# Shaping a nanobody against a Hoeflea STAS/SEC14 domain

A tryptophan on a helix is the landmark of this site on a STAS/SEC14 domain-containing protein from Hoeflea. Around it lie further hydrophobic helical residues and a loop containing two methionines and a proline. The binder is a nanobody, numbered sequentially along its chain rather than by an antibody scheme. All structures and binding effects described here come from computation, not experiment.

Target sequence: MITVLEGYPDDVLAVSFTGTVTANDYETVLVPETSRRVDQHGSIRLLCQMGPEFEAMAPGAMWSDTKLGLSRWSDFERLAFVSDVVWLRDAIMIFAPVLHYPVRTFANAELAQARAWVLEGK

Starting nanobody: QVQLQESGGGLVQAGGSLRLSCAASGNISGIFAMGWYRQAPGKEREFVAGILGGLTVYADSVKGRFTISRDNAKNTVYLQMNSLKPEDTAVYYCAAHDLEYLKEYWGQGTQVTVSS

Structure prediction before any mutation:
């Protein structure tokens, strides 16, 4: 499941991944919410939380080269990634240089710091 | 639940080329990223190249010489290594990152030796 978190400005998309996250969740929540906000504001910031309630990504979606791939990541001004999975944070930082905008990772206990950082200057 | 099998290593003269392959099998549906790391004797394992969807990234030391690619039909990732240098001598490891089981998988490694 992908849930949009409340308490953020409209040009900041904050989402929480919980339970099993599917390709349908990506297509029906993340893509529309991103597209609407980018259309309205030009560029947006993203906070993505894979917290304690996150269990899995659904099979198949991430291995295939789909139209919903990483091309959407160019639409962001800033990315905060929140997870306790150390190798996952490390992998995000390995790919961060190709994204052309600031990327930071945070532990789950640092969600408040991630919120503060993604809201910086707003 | 994921097995990675590397191949293509060997001995080559400086300036030569090698192509490494990493075939993934088992429950691969959760793999979101794959990549290559290397470890020279007495050194820490270092990142070489990675692929996530259509996105590729390279360590500075191999940019312009190495190319990572993916064949989705074969579930295989390749590392084309051109203009090889003695400094590229290492054991090369394939890694896969799985979000279904929140795990990192490693191959057993393949030796690449570049003679001067």
């Amino acid at each position: 499941m992908i849930t949009v978190l409340e308490g953020y400005p409209d040009d900041v998309l904050a989402v929480s991944f919980t339970g099993t996250v599917t390709a349908n969740d990506y297509e029906t929540v993340l893509v529309p919410e991103t597209s609407r906000r980018v259309d309205q504001h030009g560029s947006i910031r993203l906070l993505c939380q894979m917290g304690p309630e996150f269990e899995a990504m659904a099979p198949g979606a991430m291995w295939s080269d789909t139209k919903l791939g990483l091309s959407r990541w160019s639409d962001f001004e800033r990315l905060a990634f929140v997870s306790d999975v150390v190798w996952l944070r490390d992998a995000i930082m390995i790919f961060a240089p190709v994204l052309h905008y600031p990327v930071r990772t945070f532990a789950n206990a640092e969600l408040a710091q991630a919120r503060a950082w993604v809201l910086e200057g707003k | 639940q994921v097995q990675l099998q590397e191949s293509g290593g060997g001995l080559v003269q400086a300036g030569g080329s090698l192509r490494l392959s990493c075939a993934a099998s088992g429950n691969i549906s959760g793999i979101f990223a794959m990549g290559w790391y290397r470890q020279a004797p007495g050194k820490e394992r270092e990142f070489v190249a990675g692929i996530l969807g259509g996105l590729t990234v390279y360590a500075d030391s191999v940019k312009g010489r190495f190319t990572i690619s993916r064949d989705n039909a074969k579930n295989t990732v390749y590392l084309q290594m051109n203009s090889l240098k003695p400094e590229d001598t290492a054991v090369y490891y394939c890694a896969a990152h799985d979000l279904e089981y929140l795990k990192e998988y490693w191959g057993q490694g393949t030796q690449v030796t570049v003679s001067s």

In the starting model, the nanobody's CDR1 meets the target's Pro59, Met62, Trp63, Trp87 and Leu88. CDR2 covers Leu70, Phe95 and Val98, while CDR3 spans Met57, Pro59, Trp87 and Leu88. Every substitution is made in the nanobody, and each mutant is built on and compared with the current lead, initially this starting design.

## 1. F32N and G50S

Combining F32N in CDR1 with G50S in CDR2 sends computed binding sharply down. Phe32 lies against the target's Met62, Trp87 and Leu88, while Gly50 only grazes the target's Phe95. The mutant cannot be placed reliably, but a small amide is probably a poor substitute for a ring among such greasy neighbours.

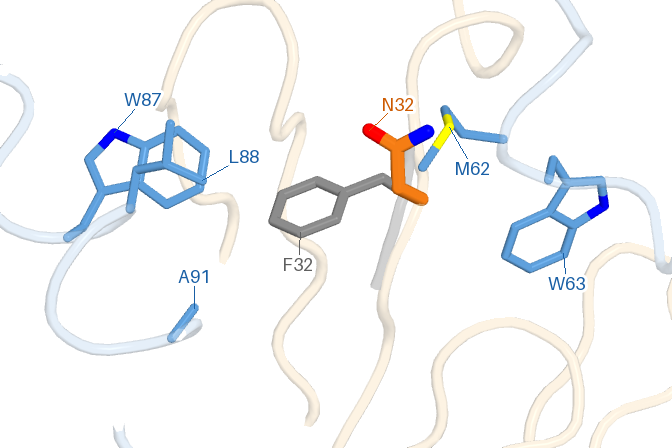
F32N, overlaid on the starting pose near the target's Met62, Trp87 and Leu88, with the old side chain gray, the new one orange and target residues blue. Dashes in these pictures mark polar contacts in a single prediction; some don't hold up in repeat predictions, and the text doesn't count them.

## 2. M34Y and L99M

The mutant carrying M34Y in CDR1 and L99M in CDR3 underperforms in silico. Met34 touches the target's Trp63. Leu99 contacts the target's Met57 and Leu88, and its backbone hydrogen-bonds to that of Met57. The new pose is uncertain, so either the bulkier tyrosine or the more flexible methionine could be responsible.

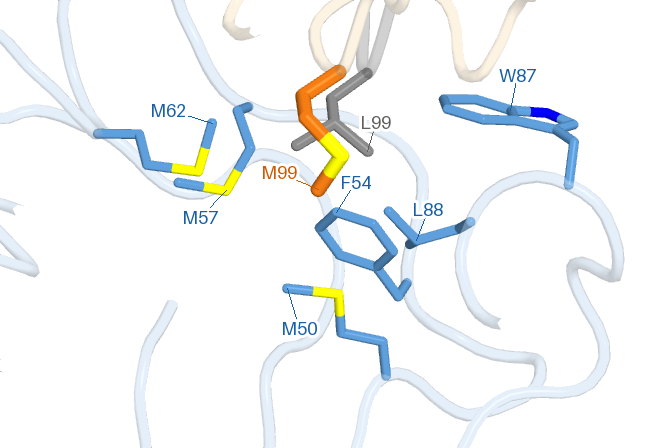
L99M beside the target's Met57, Met62, Trp87 and Leu88.

## 3. G50R and L55Q

Two CDR2 substitutions, G50R and L55Q, are predicted to be strongly deleterious. Leu55 rests against the target's Leu70 and Val98, and Gly50 sits at the edge of Phe95. No dependable pose emerges, though a long, charged arginine seems hard to accommodate beside that ring.

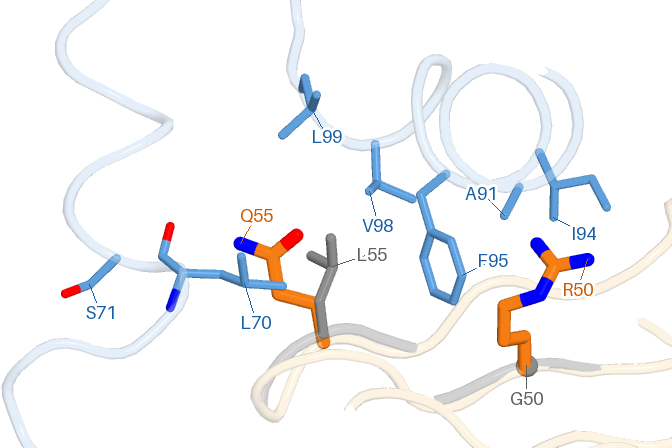
L55Q and G50R overlaid on the starting pose, near the target's Leu70, Phe95 and Val98.

## 4. G50N

G50N alone is predicted to diminish binding and leaves the pose unresolved. This time the effect belongs to one position. Glycine makes little contact with the target's Phe95, so its value may lie in leaving room or in permitting a particular backbone shape.

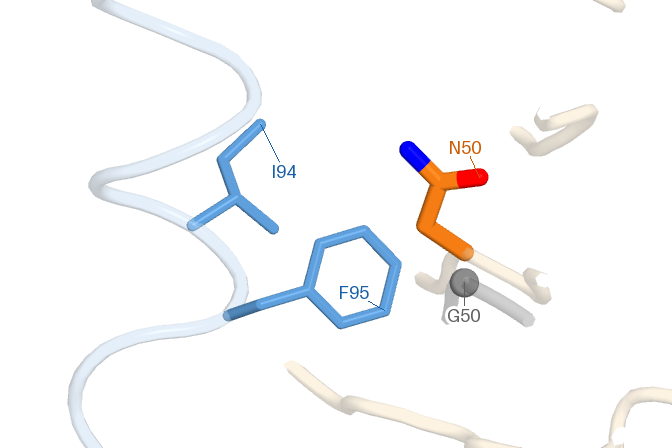
G50N near the target's Ile94 and Phe95.

## 5. F32I and L102F

With F32I and the CDR3 substitution L102F, the nanobody is expected to be a much weaker binder. Both original residues engage the target's Trp87, Phe32 by packing and Leu102 through a backbone hydrogen bond. The mutant's placement is doubtful. Both replacements are hydrophobic, which suggests that shape matters too.

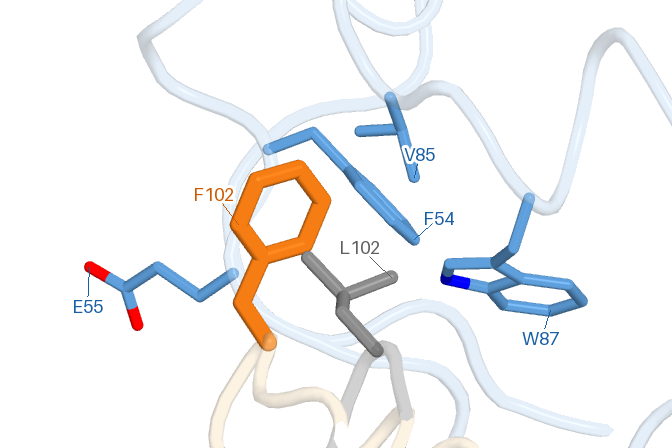
L102F near the target's Phe54, Val85 and Trp87.

## 6. V57Y and K103E

Computed binding goes down when V57Y in CDR2 joins K103E in CDR3. Val57 fits against the target's Phe95 and Val98, whereas Lys103 just brushes Trp87. Without a trustworthy pose, crowding by tyrosine cannot be separated from the charge reversal.

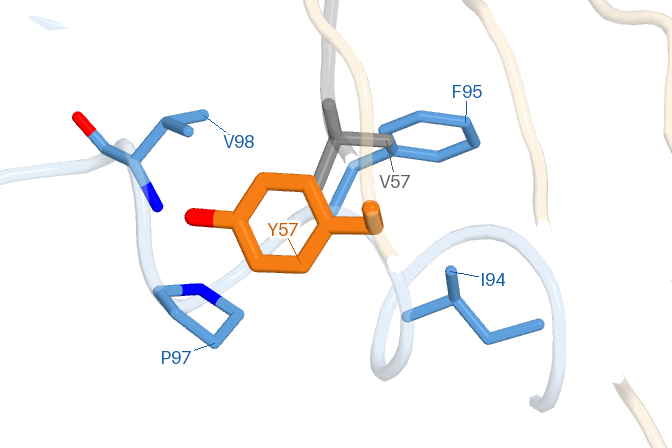
V57Y beside the target's Ile94, Phe95 and Val98.

## 7. E100Q and E104K

The CDR3 pair E100Q and E104K is predicted to boost binding, and this mutant becomes the current lead. Gln100 keeps the glutamate's contact with the target's Pro59, and Lys104 likewise stays against Trp87. Elsewhere, the nanobody's Ile31 and Arg70 let go of the target's Trp63.

Since the substituted positions keep their partners, chemistry is the likelier explanation. A neutral amide should be easier to shelter beside proline than a carboxylate, and lysine can offer an indole ring both its aliphatic stem and a positive charge. Neither substitution can be credited alone.

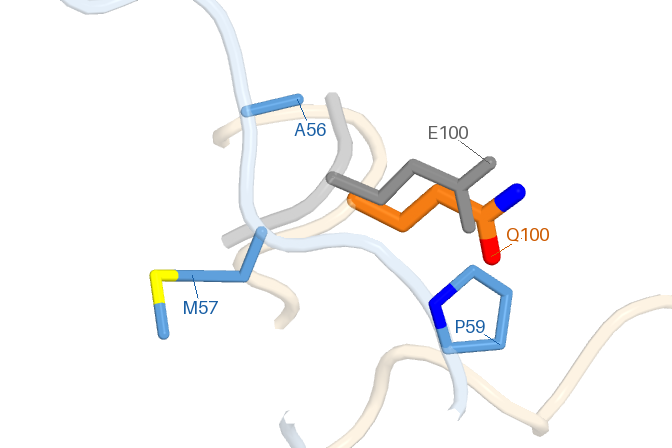
E100Q beside the target's Ala56, Met57 and Pro59.

## 8. L55N

L55N raises computed binding substantially and is carried into the current lead. Leu55 reaches only the target's Val98 in the preceding model, whereas Asn55 touches both Leu70 and Val98. The nanobody's Leu102 also gains contact with the target's Val85, while Val57 loses Val98.

A polar residue is a surprising choice beside these hydrophobic partners. Asparagine is comfortable in tight turns, so it may let CDR2 settle better, although the contacts do not establish this.

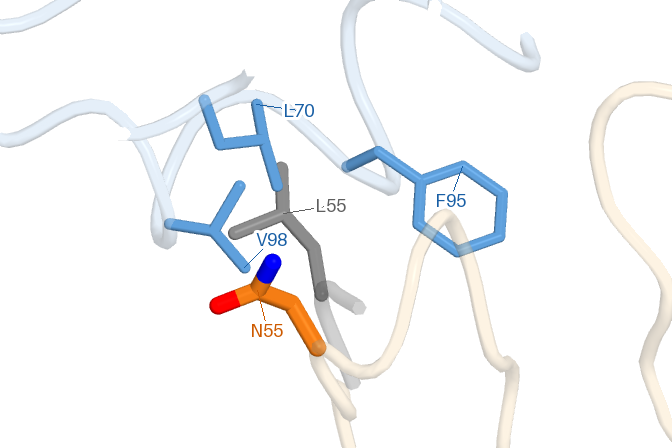
L55N near the target's Leu70, Phe95 and Val98.

## 9. M34H and K103W

Introducing M34H and K103W is predicted to diminish binding severely. In the current lead, Met34 and Lys103 only skim the target's Phe95 and Trp87, respectively. The mutant has no reliable pose, and such marginal contacts do not explain the loss.

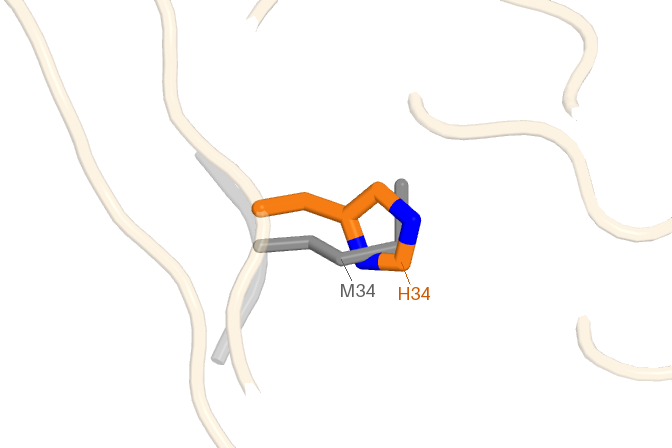
M34H, with no target residue close enough to be drawn.

## 10. N55L and Q100E

Restoring two starting residues with N55L and Q100E gives a mutant that underperforms badly in silico, with an uncertain pose. It gives up Asn55 beside the target's Leu70 and Val98, and Gln100 beside Pro59. The result agrees with mutant 8, and Lys104 by itself does not sustain the predicted gains.

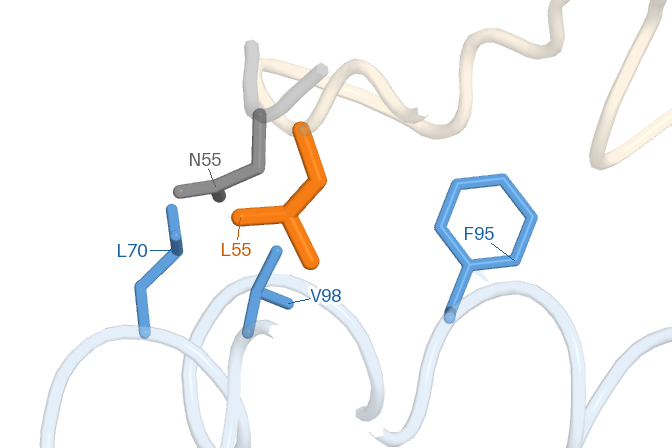
N55L near the target's Leu70, Phe95 and Val98.

## 11. G53P and K104P

Computed binding falls steeply with G53P in CDR2 and K104P in CDR3. Gly53 has no consistent partner, while Lys104 lies against the target's Trp87. The complex cannot be modelled with confidence. Proline restricts the backbone and removes its amide hydrogen, so either loop could be distorted.

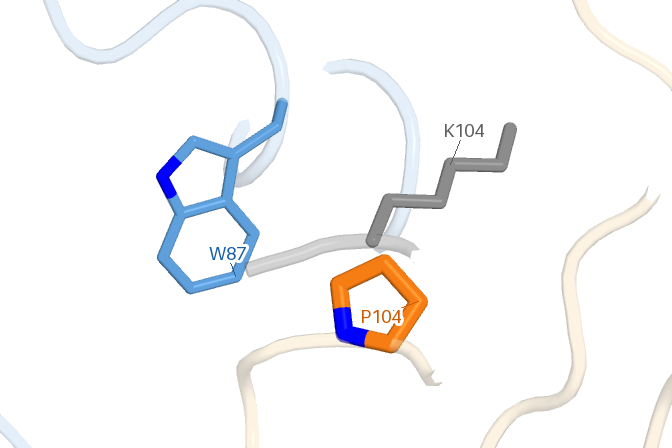
K104P beside the target's Trp87.

## 12. Q100E and K104S

Together, Q100E and K104S are predicted to be highly deleterious. Glu100 still meets the target's Pro59, but the short Ser104 hardly reaches Trp87, and the nanobody's Leu102 loses the target's Val85. Reduced coverage of the tryptophan and the restored negative charge are both plausible causes.

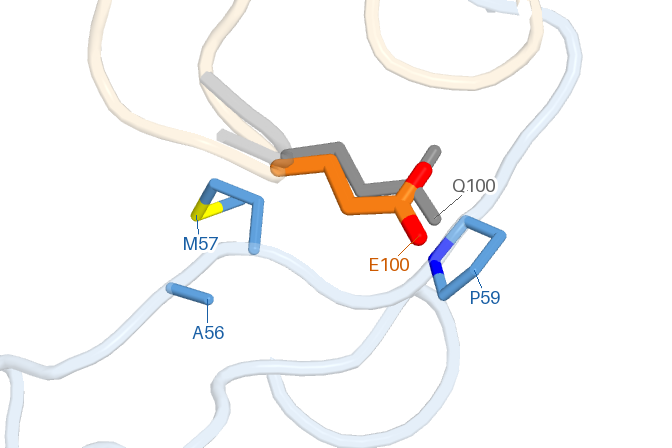
Q100E beside the target's Ala56, Met57 and Pro59.

## 13. S29R and G50A

S29R in CDR1, paired with G50A, is expected to make a far weaker binder. Arg29 settles against the target's Pro59, which serine only grazes, and Ala50 makes fuller contact with Phe95. The nanobody's Val57 also picks up the target's Ile94. These additions do not explain the decline, though it fits the earlier losses whenever Gly50 is replaced.

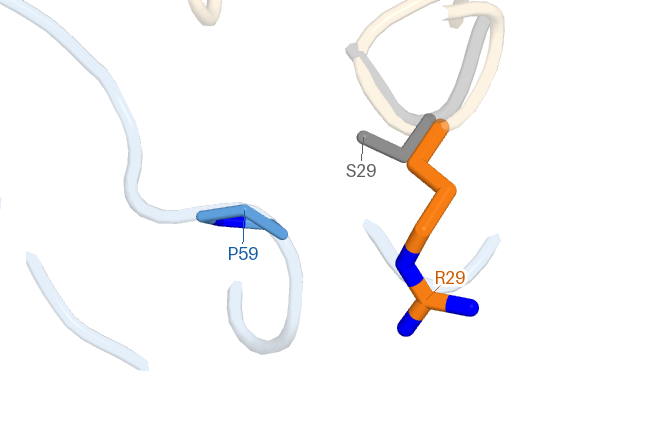
S29R beside the target's Pro59.

## 14. V57T and K103R

The conservative pair V57T and K103R underperforms in silico. Thr57 retains the target's Phe95 and adds Val98, while Arg103 remains at the fringe of Trp87. The nanobody's His97 gains Phe95, and the Leu102 backbone regains its hydrogen bond to Trp87. The extra contacts do not account for the outcome, but burying threonine's hydroxyl against hydrophobic residues may carry a cost.

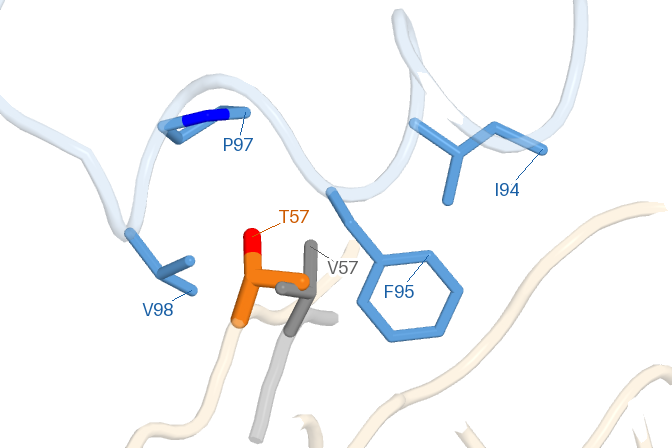
V57T beside the target's Ile94, Phe95 and Val98.

## 15. L99V and K103S

Shortening two CDR3 side chains through L99V and K103S lowers computed binding markedly. In the current lead, Leu99 nestles among the target's Met57, Met62 and Leu88 and keeps its backbone hydrogen bond, while Lys103 is peripheral. The new pose is unreliable, but valine may fill this space poorly.

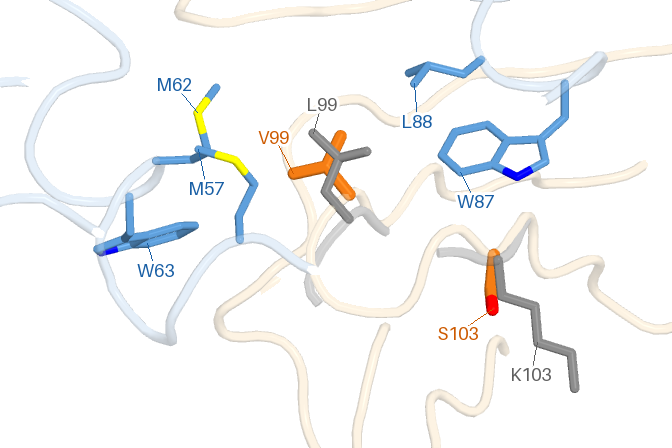
L99V and K103S, with the target's Met57, Met62, Trp87 and Leu88.

## 16. G50T and L52Y

The CDR2 combination of G50T and L52Y is predicted to diminish binding greatly. Leu52 contacts the target's Leu70 and Phe95, and Gly50 borders the same phenylalanine. Adding bulk at both positions may overcrowd it, although no convincing pose is available to check this.

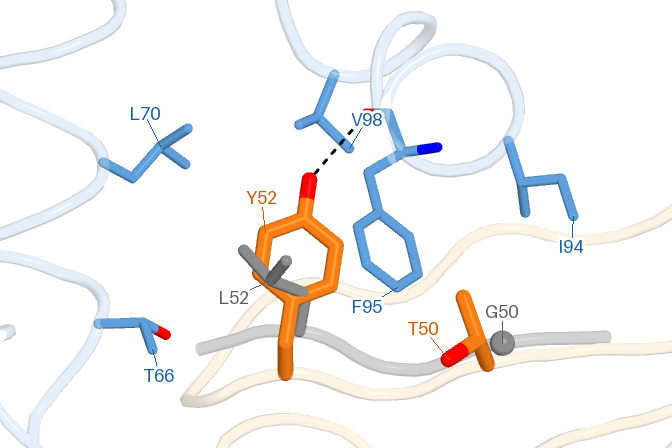
L52Y and G50T near the target's Leu70, Ile94 and Phe95.

## 17. F32M and V57Y

A mutant with F32M and V57Y is expected to bind much more weakly, and its placement is unresolved. It removes the Phe32 ring from the target's Trp87 and Leu88 and replaces the compact Val57 beside Phe95. Both positions have appeared in earlier losses, always with a second substitution, so the blame remains unassigned.

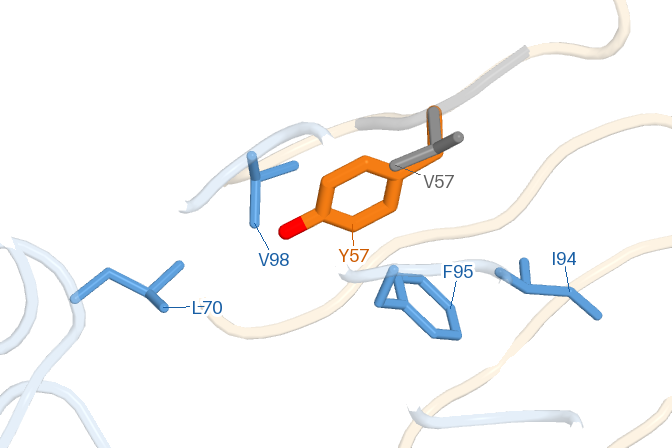
V57Y overlaid on the earlier design's pose, near the target's Ile94, Phe95 and Val98.

## 18. L52I and H97D

L52I in CDR2 with H97D in CDR3 outperforms the current lead in silico, and both are kept. Ile52 holds the target's Phe95 but gives up Leu70, and Asp97 stays against Trp87 as histidine does. The contacts offer no clear explanation, and neither substitution is isolated. A beta-branched isoleucine might steady CDR2, while the aspartate shows that an acid can be accommodated near this tryptophan.

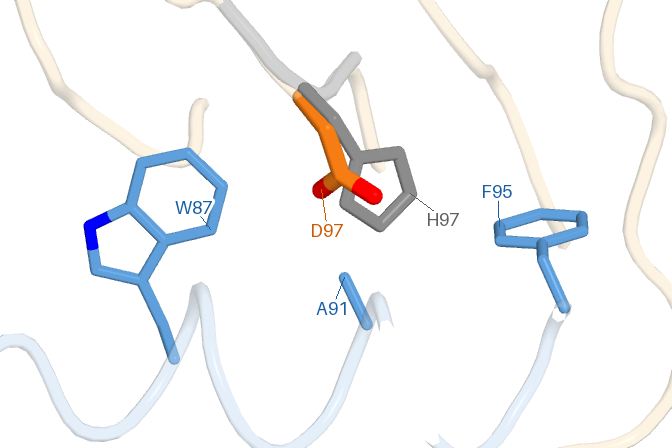
H97D near the target's Trp87, Ala91 and Phe95.

## The resulting design

Mutant 18 is the best overall, carrying L52I, L55N, H97D, E100Q and E104K. It is predicted to bind far better than the starting nanobody, and its interface is modelled with confidence.

Final sequence: QVQLQESGGGLVQAGGSLRLSCAASGNISGIFAMGWYRQAPGKEREFVAGIIGGNTVYADSVKGRFTISRDNAKNTVYLQMNSLKPEDTAVYYCAADDLQYLKKYWGQGTQVTVSS

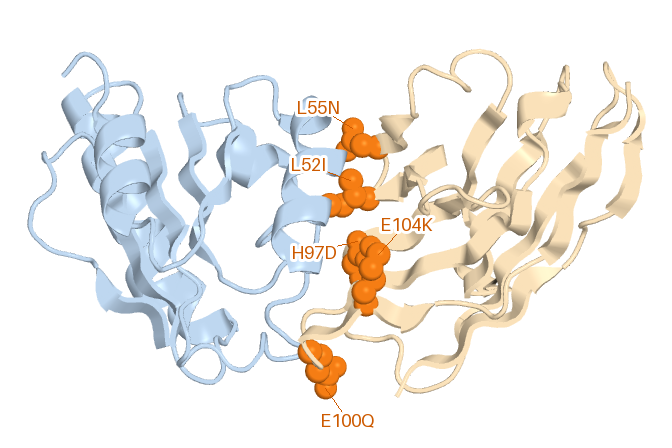
The final complex, with the target pale blue, the nanobody pale orange and side chains that differ from the start as orange spheres.

## What this target wants

The predictions favor covering the target's Trp87 and Phe95 with well-fitted side chains. Around Trp87, they favor the aromatic Phe32, which also meets the target's Leu88, together with Asp97 and the long Lys104. Around Phe95, they favor the compact, nonpolar Ala33, Ile52 and Val57, with glycine left at position 50. The nanobody's framework residues Tyr37 and Phe47 cover the target's neighbouring Ile94.

Along the target's loops, the preferred CDR3 has Leu99 against Met57 and Leu88 with its backbone hydrogen bond intact, a neutral Gln100 at Pro59, and Leu102 against Phe54 and Val85. In CDR2, Asn55 is favored over leucine beside the target's Leu70 and Val98, the clearest gain from any single substitution.

The models argue against a side chain at nanobody position 50, tyrosine at 52 or 57, replacing Phe32 or Leu99, prolines at 53 and 104, and returning to glutamate at 100. Most of these warnings rest on paired substitutions and uncertain poses, so they are provisional. Extra contacts alone are a poor guide here, since mutants can gain them while computed binding goes down.